# Fitting a minibinder to a Clostridium phage head completion protein

This site on the phage head completion protein from Clostridium poses a mixed chemical problem. Its strands carry lysines and acidic residues side by side with valines and isoleucines, and a nearby helix and loop add more lysines. A binder has to cover nonpolar surface without leaving charged groups stranded, stripped of water and short of a partner.

Target sequence: MNYNLNNKIEVWDKVEVENELGEIEHKFAKIKNIWSYVVPTGGTKKDNSAEIKIKVIIRKLSLKEINNSMYFIYNKQRFNIDYHLPRFDNNDFIEVYCTLVVE

Starting minibinder, 74 residues: NEEDEEEVELDDFERDIFEAAGDLRRREVQRFMDWLYIRDDRRTRRVVVLRLQDPEAFRELVQEVVRLFKEARQ

Backbone model:
């Protein structure tokens, strides 16, 4: 399957910065943009609220490591990363499964 | 003008990279950032940190790695 990677998403992660006192703090910052194909995987109604999930398909080299502090911004909304899987049919791509953060 | 234009829109981060480099084409900004990330994730993150905390060092680092990017393309 050919993917049109035409959605630009932001990758945010923790970085170490110094505060005004010279102490190291962690701050979230955008580390890069990546091109992606975004697919809704469904919203489900559970006991308490609708949960919106997406699948984000990217080239593997666009994000070589996905760590626990990373999240995506897509359409100015935050999506937490649940897990990721390599594409079975194309080793150059990964699928990243995400859930919308409702605040 | 000379940057026309292909309508490559730059967000604030990409614009800061573009301006710091001085000699990177607008359409090359994303490719440069991808190249740097693939080559050296630590420097990619250092660019992000310096952008937040030390604009002069950010500019110097961006110019250094852009030079490497251009050499790698020859």
């Amino acid at each position: 399957m050919n993917y049109n990677l035409n959605n630009k998403i932001e990758v945010w992660d923790k970085v170490e910065v110094e505060n005004e006192l010279g102490e190291i703090e962690h701050k979230f910052a955008k580390i890069k943009n990546i091109w992606s194909y975004v697919v809704p995987t469904g919203g489900t109604k559970k006991d308490n609220s609708a949960e919106i999930k997406i699948k984000v398909i990217i080239r593997k080299l666009s994000l070589k490591e996905i760590n626990n502090s990373m999240y995506f911004i897509y359409n100015k909304q935050r999506f937490n990363i649940d897990y990721h899987l390599p594409r079975f049919d194309n080793n150059d791509f990964i699928e990243v499964y995400c859930t919308l953060v409702v605040e | 003008n000379e940057e026309d234009e292909e309508e490559v829109e730059l967000d604030d981060f990409e614009r800061d990279i573009f301006e710091a480099a001085g000699d990177l084409r607008r359409r090359e900004v994303q490719r440069f950032m991808d190249w740097l990330y693939i080559r050296d994730d630590r420097r990619t993150r250092r660019v992000v940190v310096l952008r937040l905390q030390d604009p002069e060092a950010f500019r110097e680092l961006v110019q250094e790695v852009v030079r490497l990017f251009k050499e790698a393309r020859q």

All structures and outcomes here were computed rather than measured, with each change in binding reflecting how a model judged that mutant's predicted interface.

## 1. V49N

V49N ranked far worse than the starting design. On binder helix 3, the valine had rested against target V15, and with asparagine there the binder could not be placed reliably. The side chains are similar in size, so the likely trouble was a polar amide facing a surface that offered it no hydrogen bond.

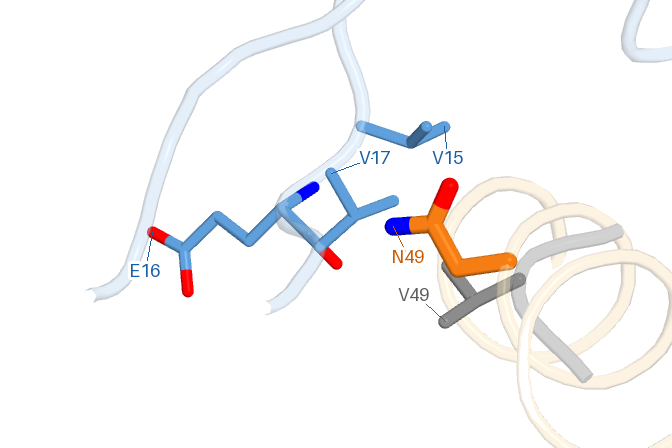
V49N overlaid on the earlier pose near target V15, E16 and V17, with the old side chain gray, the new one orange and target residues blue. Here and below, any dashes link polar atoms that lie close in one sampled model; some don't hold up in repeat predictions, and the text doesn't count them.

## 2. L52Y

With L52Y, predicted binding was weaker, and the starting design stayed. The helix 3 leucine had only grazed target V15, V17 and A29, yet the tyrosine left the binding mode uncertain. A larger, hydroxyl-tipped ring may fit poorly beside this small nonpolar patch.

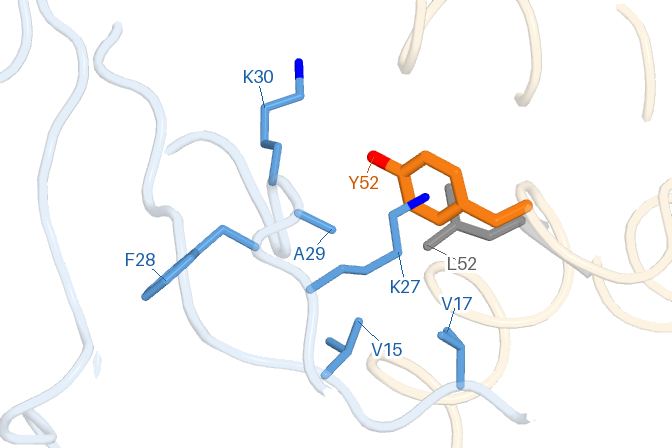
L52Y beside target V15, V17 and the stretch from K27 to K30.

## 3. Q30M

Q30M ranked better and became the best design so far. The helix 2 glutamine had hydrogen-bonded to the backbone of target N33. Methionine gave up that bond and lay across target K8, N33, I34 and W35, while binder E14 gained packing against target K8. Burying this surface under a flexible nonpolar chain was probably worth more than a hydrogen bond that water could also supply.

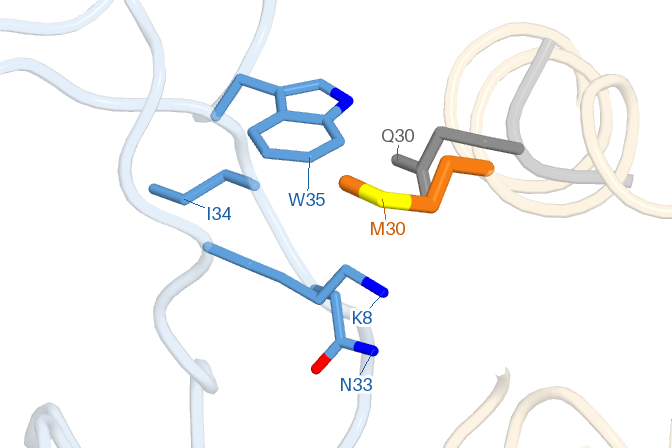
Q30M with target K8, N33, I34 and W35.

## 4. E9D/F13V/I38M/Q53R

E9D/F13V/I38M/Q53R was a far poorer predicted binder than the Q30M design. Binder E9 had brushed target K8, F13 had leaned on target K30 and K32, and the I38 backbone had hydrogen-bonded to target K64. Binder Q53 had met target V17 and bonded to the E18 backbone. The mutant had no dependable placement, and the loss cannot be assigned to any one swap.

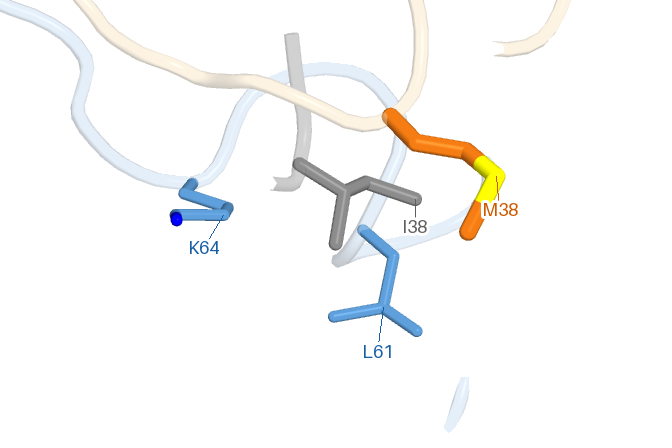
I38M overlaid on the earlier pose near target L61 and K64.

## 5. M33Q

M33Q made predicted binding much weaker. The helix 2 methionine had made only glancing contact with target I31, but glutamine left no convincing complex. So light a contact does not explain the loss. Perhaps the methionine also supported the packing of the binder's own helices, a job less suited to an amide.

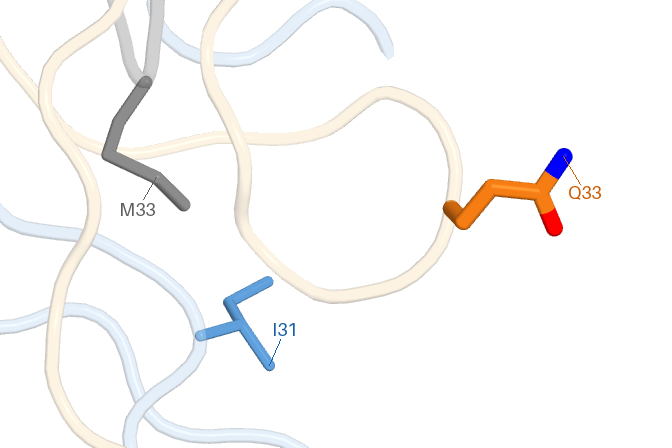
M33Q overlaid on the earlier pose beside target I31.

## 6. D11G/E14H/V49A/Q53M

The mutant D11G/E14H/V49A/Q53M ranked far worse. Binder D11 and E14 had formed salt bridges with target K30 and K8, respectively, and each had hydrogen-bonded to target N33. The swaps removed those carboxylates, trimmed the valine covering target V15 and V17, and took away the amide bonded to the target E18 backbone. Any relief of repulsion between binder D11 and target E10 apparently fell short, and the docking became uncertain.

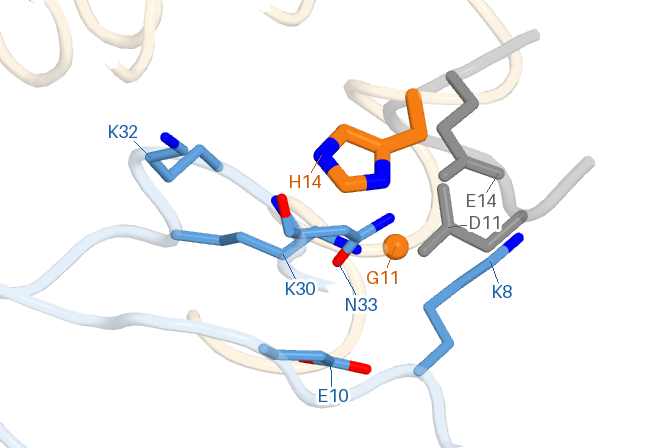
E14H and D11G overlaid on the earlier pose among target K8, E10, K30, K32 and N33.

## 7. D34N/Y37N/V48F/L52F

Predicted binding was far weaker for D34N/Y37N/V48F/L52F. Binder D34 lost the charge that had paired with target K32, and Y37 lost the ring that had spanned target K32, S62, L63 and K64. On helix 3, phenylalanines replaced the valine against target I31 and the leucine near target V17 and A29. Lost contacts or added bulk could each account for the lack of a settled complex.

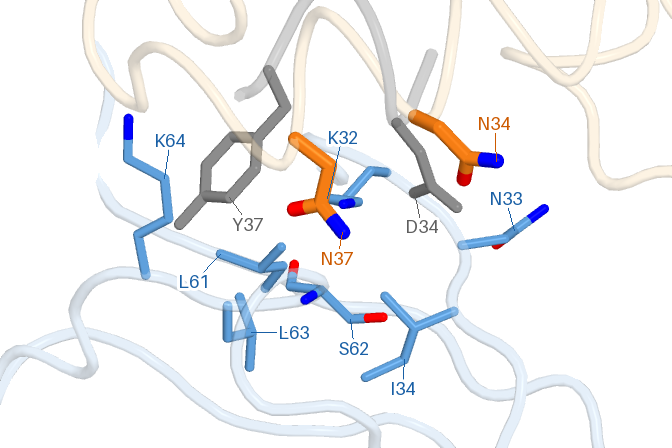
Y37N and D34N overlaid on the earlier pose near target K32 to I34 and L61 to K64.

## 8. T44L

T44L gave a better predicted binder and was carried forward with Q30M. Threonine and leucine alike only skimmed target I31 from helix 3, and binder E14 lost its packing against target K8 while keeping the salt bridge. These contacts do not explain the gain. Leucine favors helices more than the β-branched threonine does, so it may have steadied helix 3.

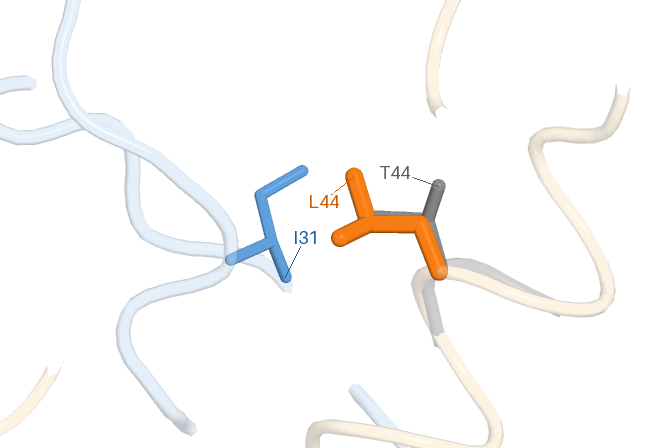
T44L beside target I31.

## 9. E14N

E14N ranked far worse than the Q30M/T44L design. From helix 1, the glutamate had made a salt bridge to target K8 and a hydrogen bond to target N33. With asparagine, the binder found no well-defined position. The new side chain is both neutral and shorter, so either charge or reach could have been responsible.

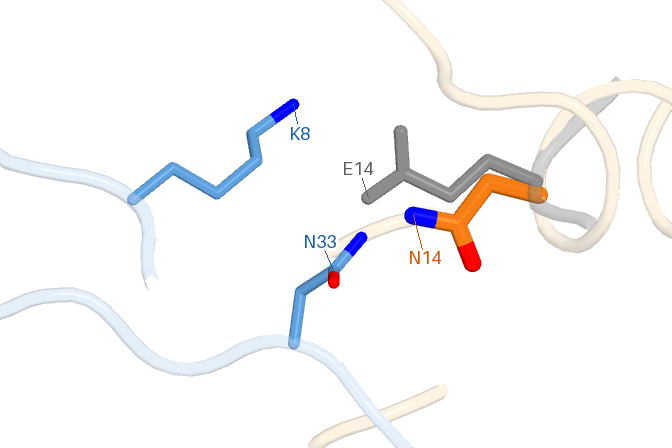
E14N overlaid on the earlier pose with target K8 and N33.

## 10. E14Y/M30Y/Y37D/L44V

E14Y/M30Y/Y37D/L44V weakened predicted binding greatly, leaving no trustworthy arrangement. Tyrosines replaced the acid paired with target K8 and the methionine fitted against target N33 to W35. Aspartate replaced the ring that had reached the target loop at L63 and K64, and binder position 44, near target I31, became β-branched again. Each is a plausible cost, but this mutant cannot separate them.

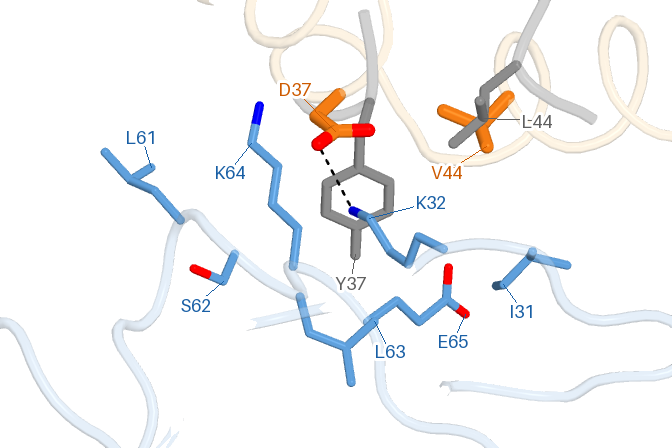
Y37D and L44V with target I31, K32 and L61 to E65.

## 11. E14A/M30Q/M33W/R45W

Combining E14A/M30Q/M33W/R45W produced a much poorer predicted binder. It removed the partner of target K8 and undid the earlier favorable swap at binder position 30. Bulky tryptophans also replaced binder M33, by now resting on target K32, and R45, which had paired with target D13 and bonded to the K14 backbone. The complex was too uncertain to show where the rings went.

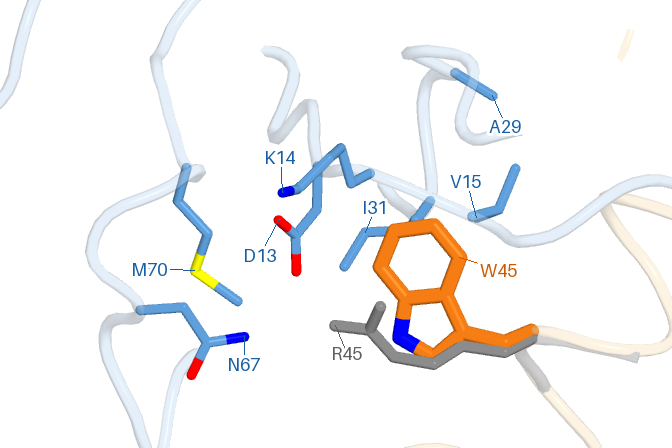
R45W overlaid on the earlier pose near target residues including D13, K14, V15 and I31.

## 12. F13M/Y37V/D41T/R45K

F13M/Y37V/D41T/R45K ranked better, and all four swaps joined the best design so far. Binder M13 lay against target K30 as the phenylalanine had. Binder V37 kept contact with target K32 but let go of S62, L63 and K64, while T41 lightly touched target K64 where the aspartate had made no steady contact.

Binder K45 preserved the salt bridge to target D13 and the bond to the K14 backbone, adding packing against target D13 and V15. Elsewhere, binder I38 traded its backbone hydrogen bond for packing against target L61 and K64, and binder Q53 lost its packing with target V17. A snugger fit around the lysine and isoleucine may have helped, though no swap can take the credit alone.

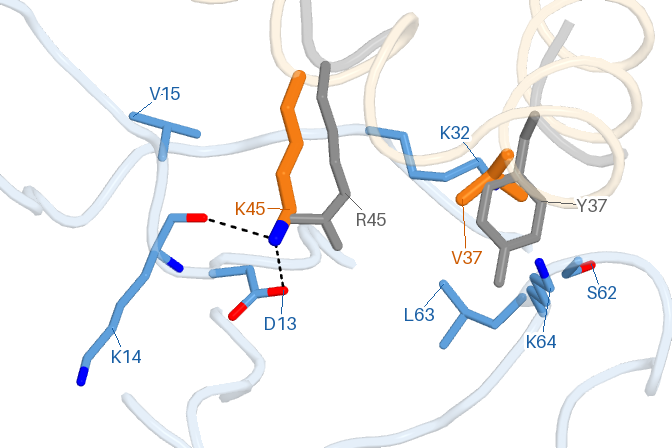
Y37V and R45K with target D13 to V15, K32 and S62 to K64.

## 13. D11H/M13E/M30I/V37A

For D11H/M13E/M30I/V37A, predicted binding was much weaker than for the best design so far. Binder H11 lay against target K8, abandoning the aspartate's links to target K30 and N33, although binder E13 picked up a salt bridge to K30. Binder I30 merely grazed target W35, and A37 still met target K32. The replacement salt bridge apparently could not offset the other changes, including the loss of methionine's broad contact at position 30.

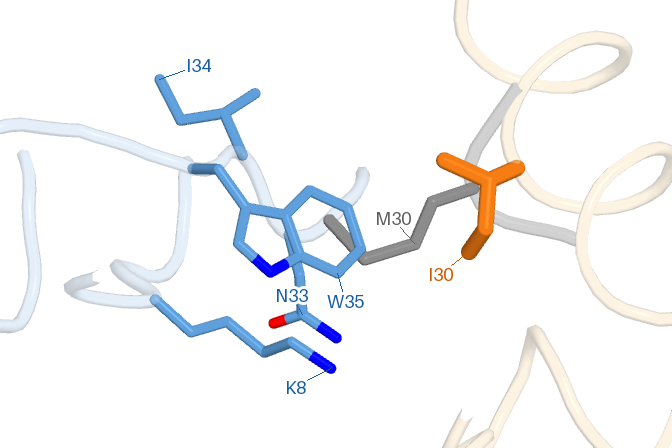
M30I with target K8, N33, I34 and W35.

## 14. V37Y

V37Y left predicted binding essentially unchanged, so valine stayed. The restored tyrosine reached beyond target K32 to L63 and K64 and hydrogen-bonded to the K64 backbone, and binder I38 regained its own backbone bond to that lysine. These extra contacts brought no clear benefit, perhaps because they only repaid the cost of displacing water. The result also suggests that Y37V alone had not driven the gain in mutant 12.

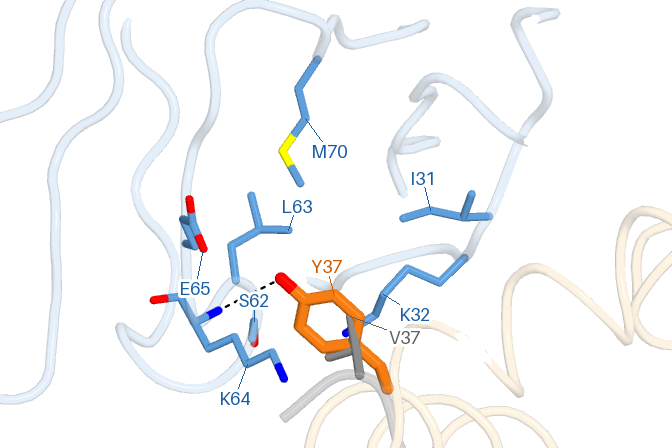
V37Y near target residues including K32, S62, L63 and K64.

## 15. E14Q

E14Q was a far poorer predicted binder, with no reliable placement on the target. Glutamine has about the reach of glutamate and could in principle still hydrogen-bond to target N33, but it cannot form the salt bridge to target K8. Taken with E14N, this points to the negative charge as the feature that mattered.

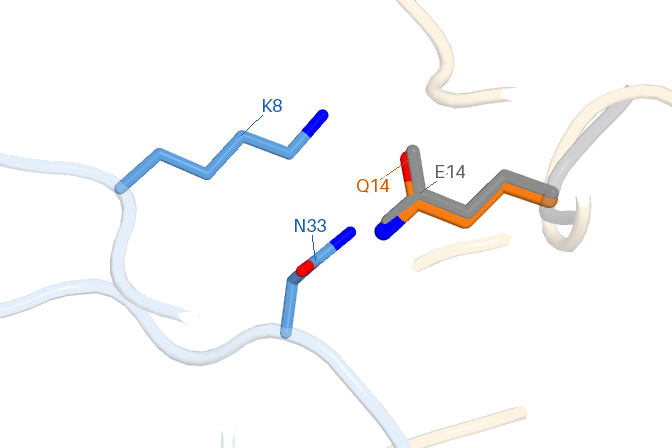
E14Q overlaid on the earlier pose with target K8 and N33.

## 16. E9R/M30F/K45M/V48L

E9R/M30F/K45M/V48L ranked far worse, and its binding mode was unresolved. Arginine brought positive charge to a loop position whose backbone had bonded to target K8, and K45M removed the charge paired with target D13. The other swaps enlarged side chains already in contact with target N33 to W35 and with I31. Electrostatics and crowding are both reasonable suspects.

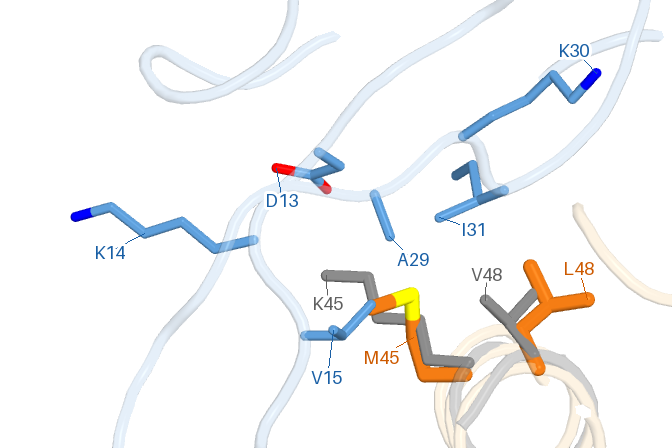
K45M and V48L overlaid on the earlier pose near target D13 to V15 and A29 to I31.

## 17. M33H

With M33H, predicted binding became far weaker. The methionine had lain along target K32, and histidine yielded no credible complex. As with glutamine earlier, a more polar residue fared badly here, suggesting that the position needs a pliable nonpolar chain, whether for the lysine's hydrocarbon stem or for the binder's own core.

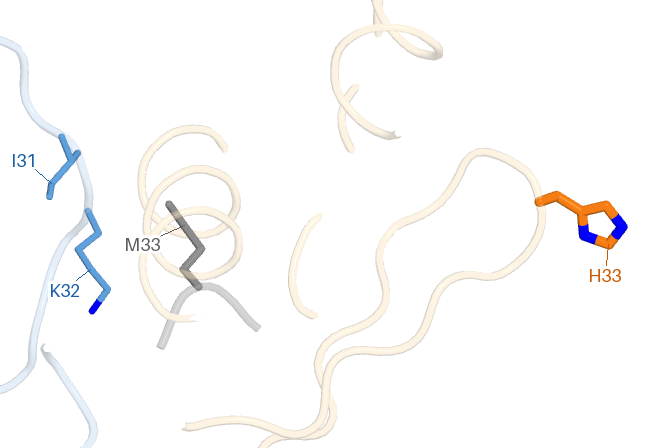
M33H overlaid on the earlier pose beside target I31 and K32.

## 18. E9D/D11E/D34W/V37D

The mutant E9D/D11E/D34W/V37D ranked much worse and could not be positioned with confidence. The loop swaps kept their charges but altered their reach near target K8, K30 and N33. On helix 2, D34W removed the salt-bridge partner of target K32, and V37D put an acid where valine had touched that lysine. Moving the charge along the helix did not rescue this combination, though the individual costs are unknown.

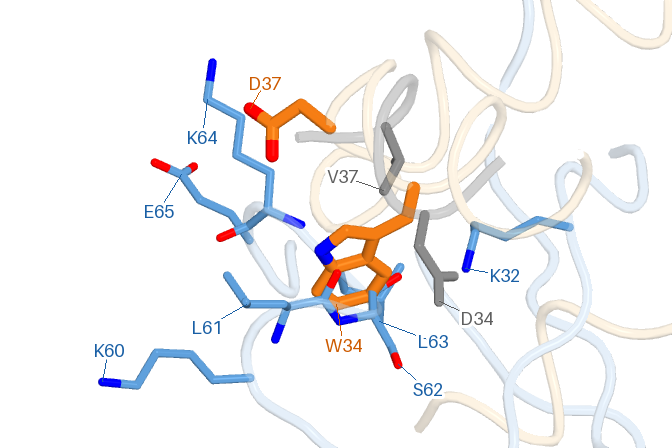
D34W and V37D overlaid on the earlier pose near target K32 and K60 to E65.

## What this target wants from a binder

The best design overall was mutant 12, carrying F13M/Q30M/Y37V/D41T/T44L/R45K. It ranked far better than the start, and its interface was predicted with confidence.

Final sequence: NEEDEEEVELDDMERDIFEAAGDLRRREVMRFMDWLVIRDTRRLKRVVVLRLQDPEAFRELVQEVVRLFKEARQ

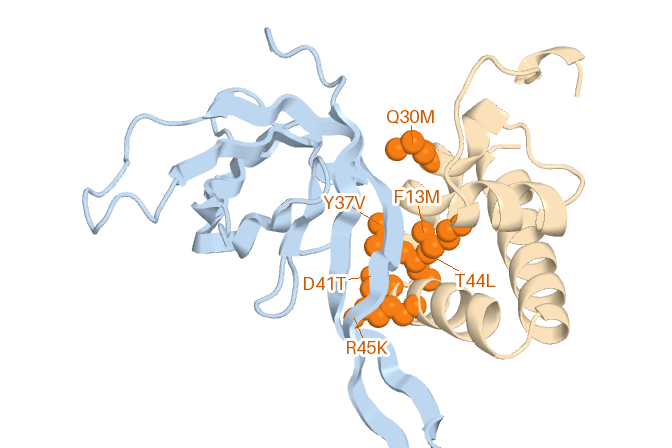
The final complex, with the target pale blue, the binder pale orange and side chains that differ from the start as orange spheres.

The predictions favor a binder that answers the target's strand lysines with acids. The clearest case is glutamate at binder position 14, facing target K8 and N33, where neither amide could substitute. Binder D11 and D34 paired with target K30 and K32, and lysine or arginine at position 45 paired with target D13. These look worth keeping, although they were changed only alongside other swaps.

Between the charges, the predictions favor nonpolar side chains: methionine at binder position 30 across target K8 and N33 to W35, methionine at 33 against target K32, and valine at 49 over target V15 and V17. Leucine was preferred to threonine at 44, where it met target K32 in the final complex, and to tyrosine at 52. Binder V48 covered target I31 but was never tested alone. Position 37 accepted valine or tyrosine about equally, so more contacts need not mean stronger predicted binding.

The changes to avoid, by these predictions, are neutralizing binder E14, putting polar residues at 33 or 49, placing a bulky ring at 52, and disturbing several charge pairs and packing contacts at once.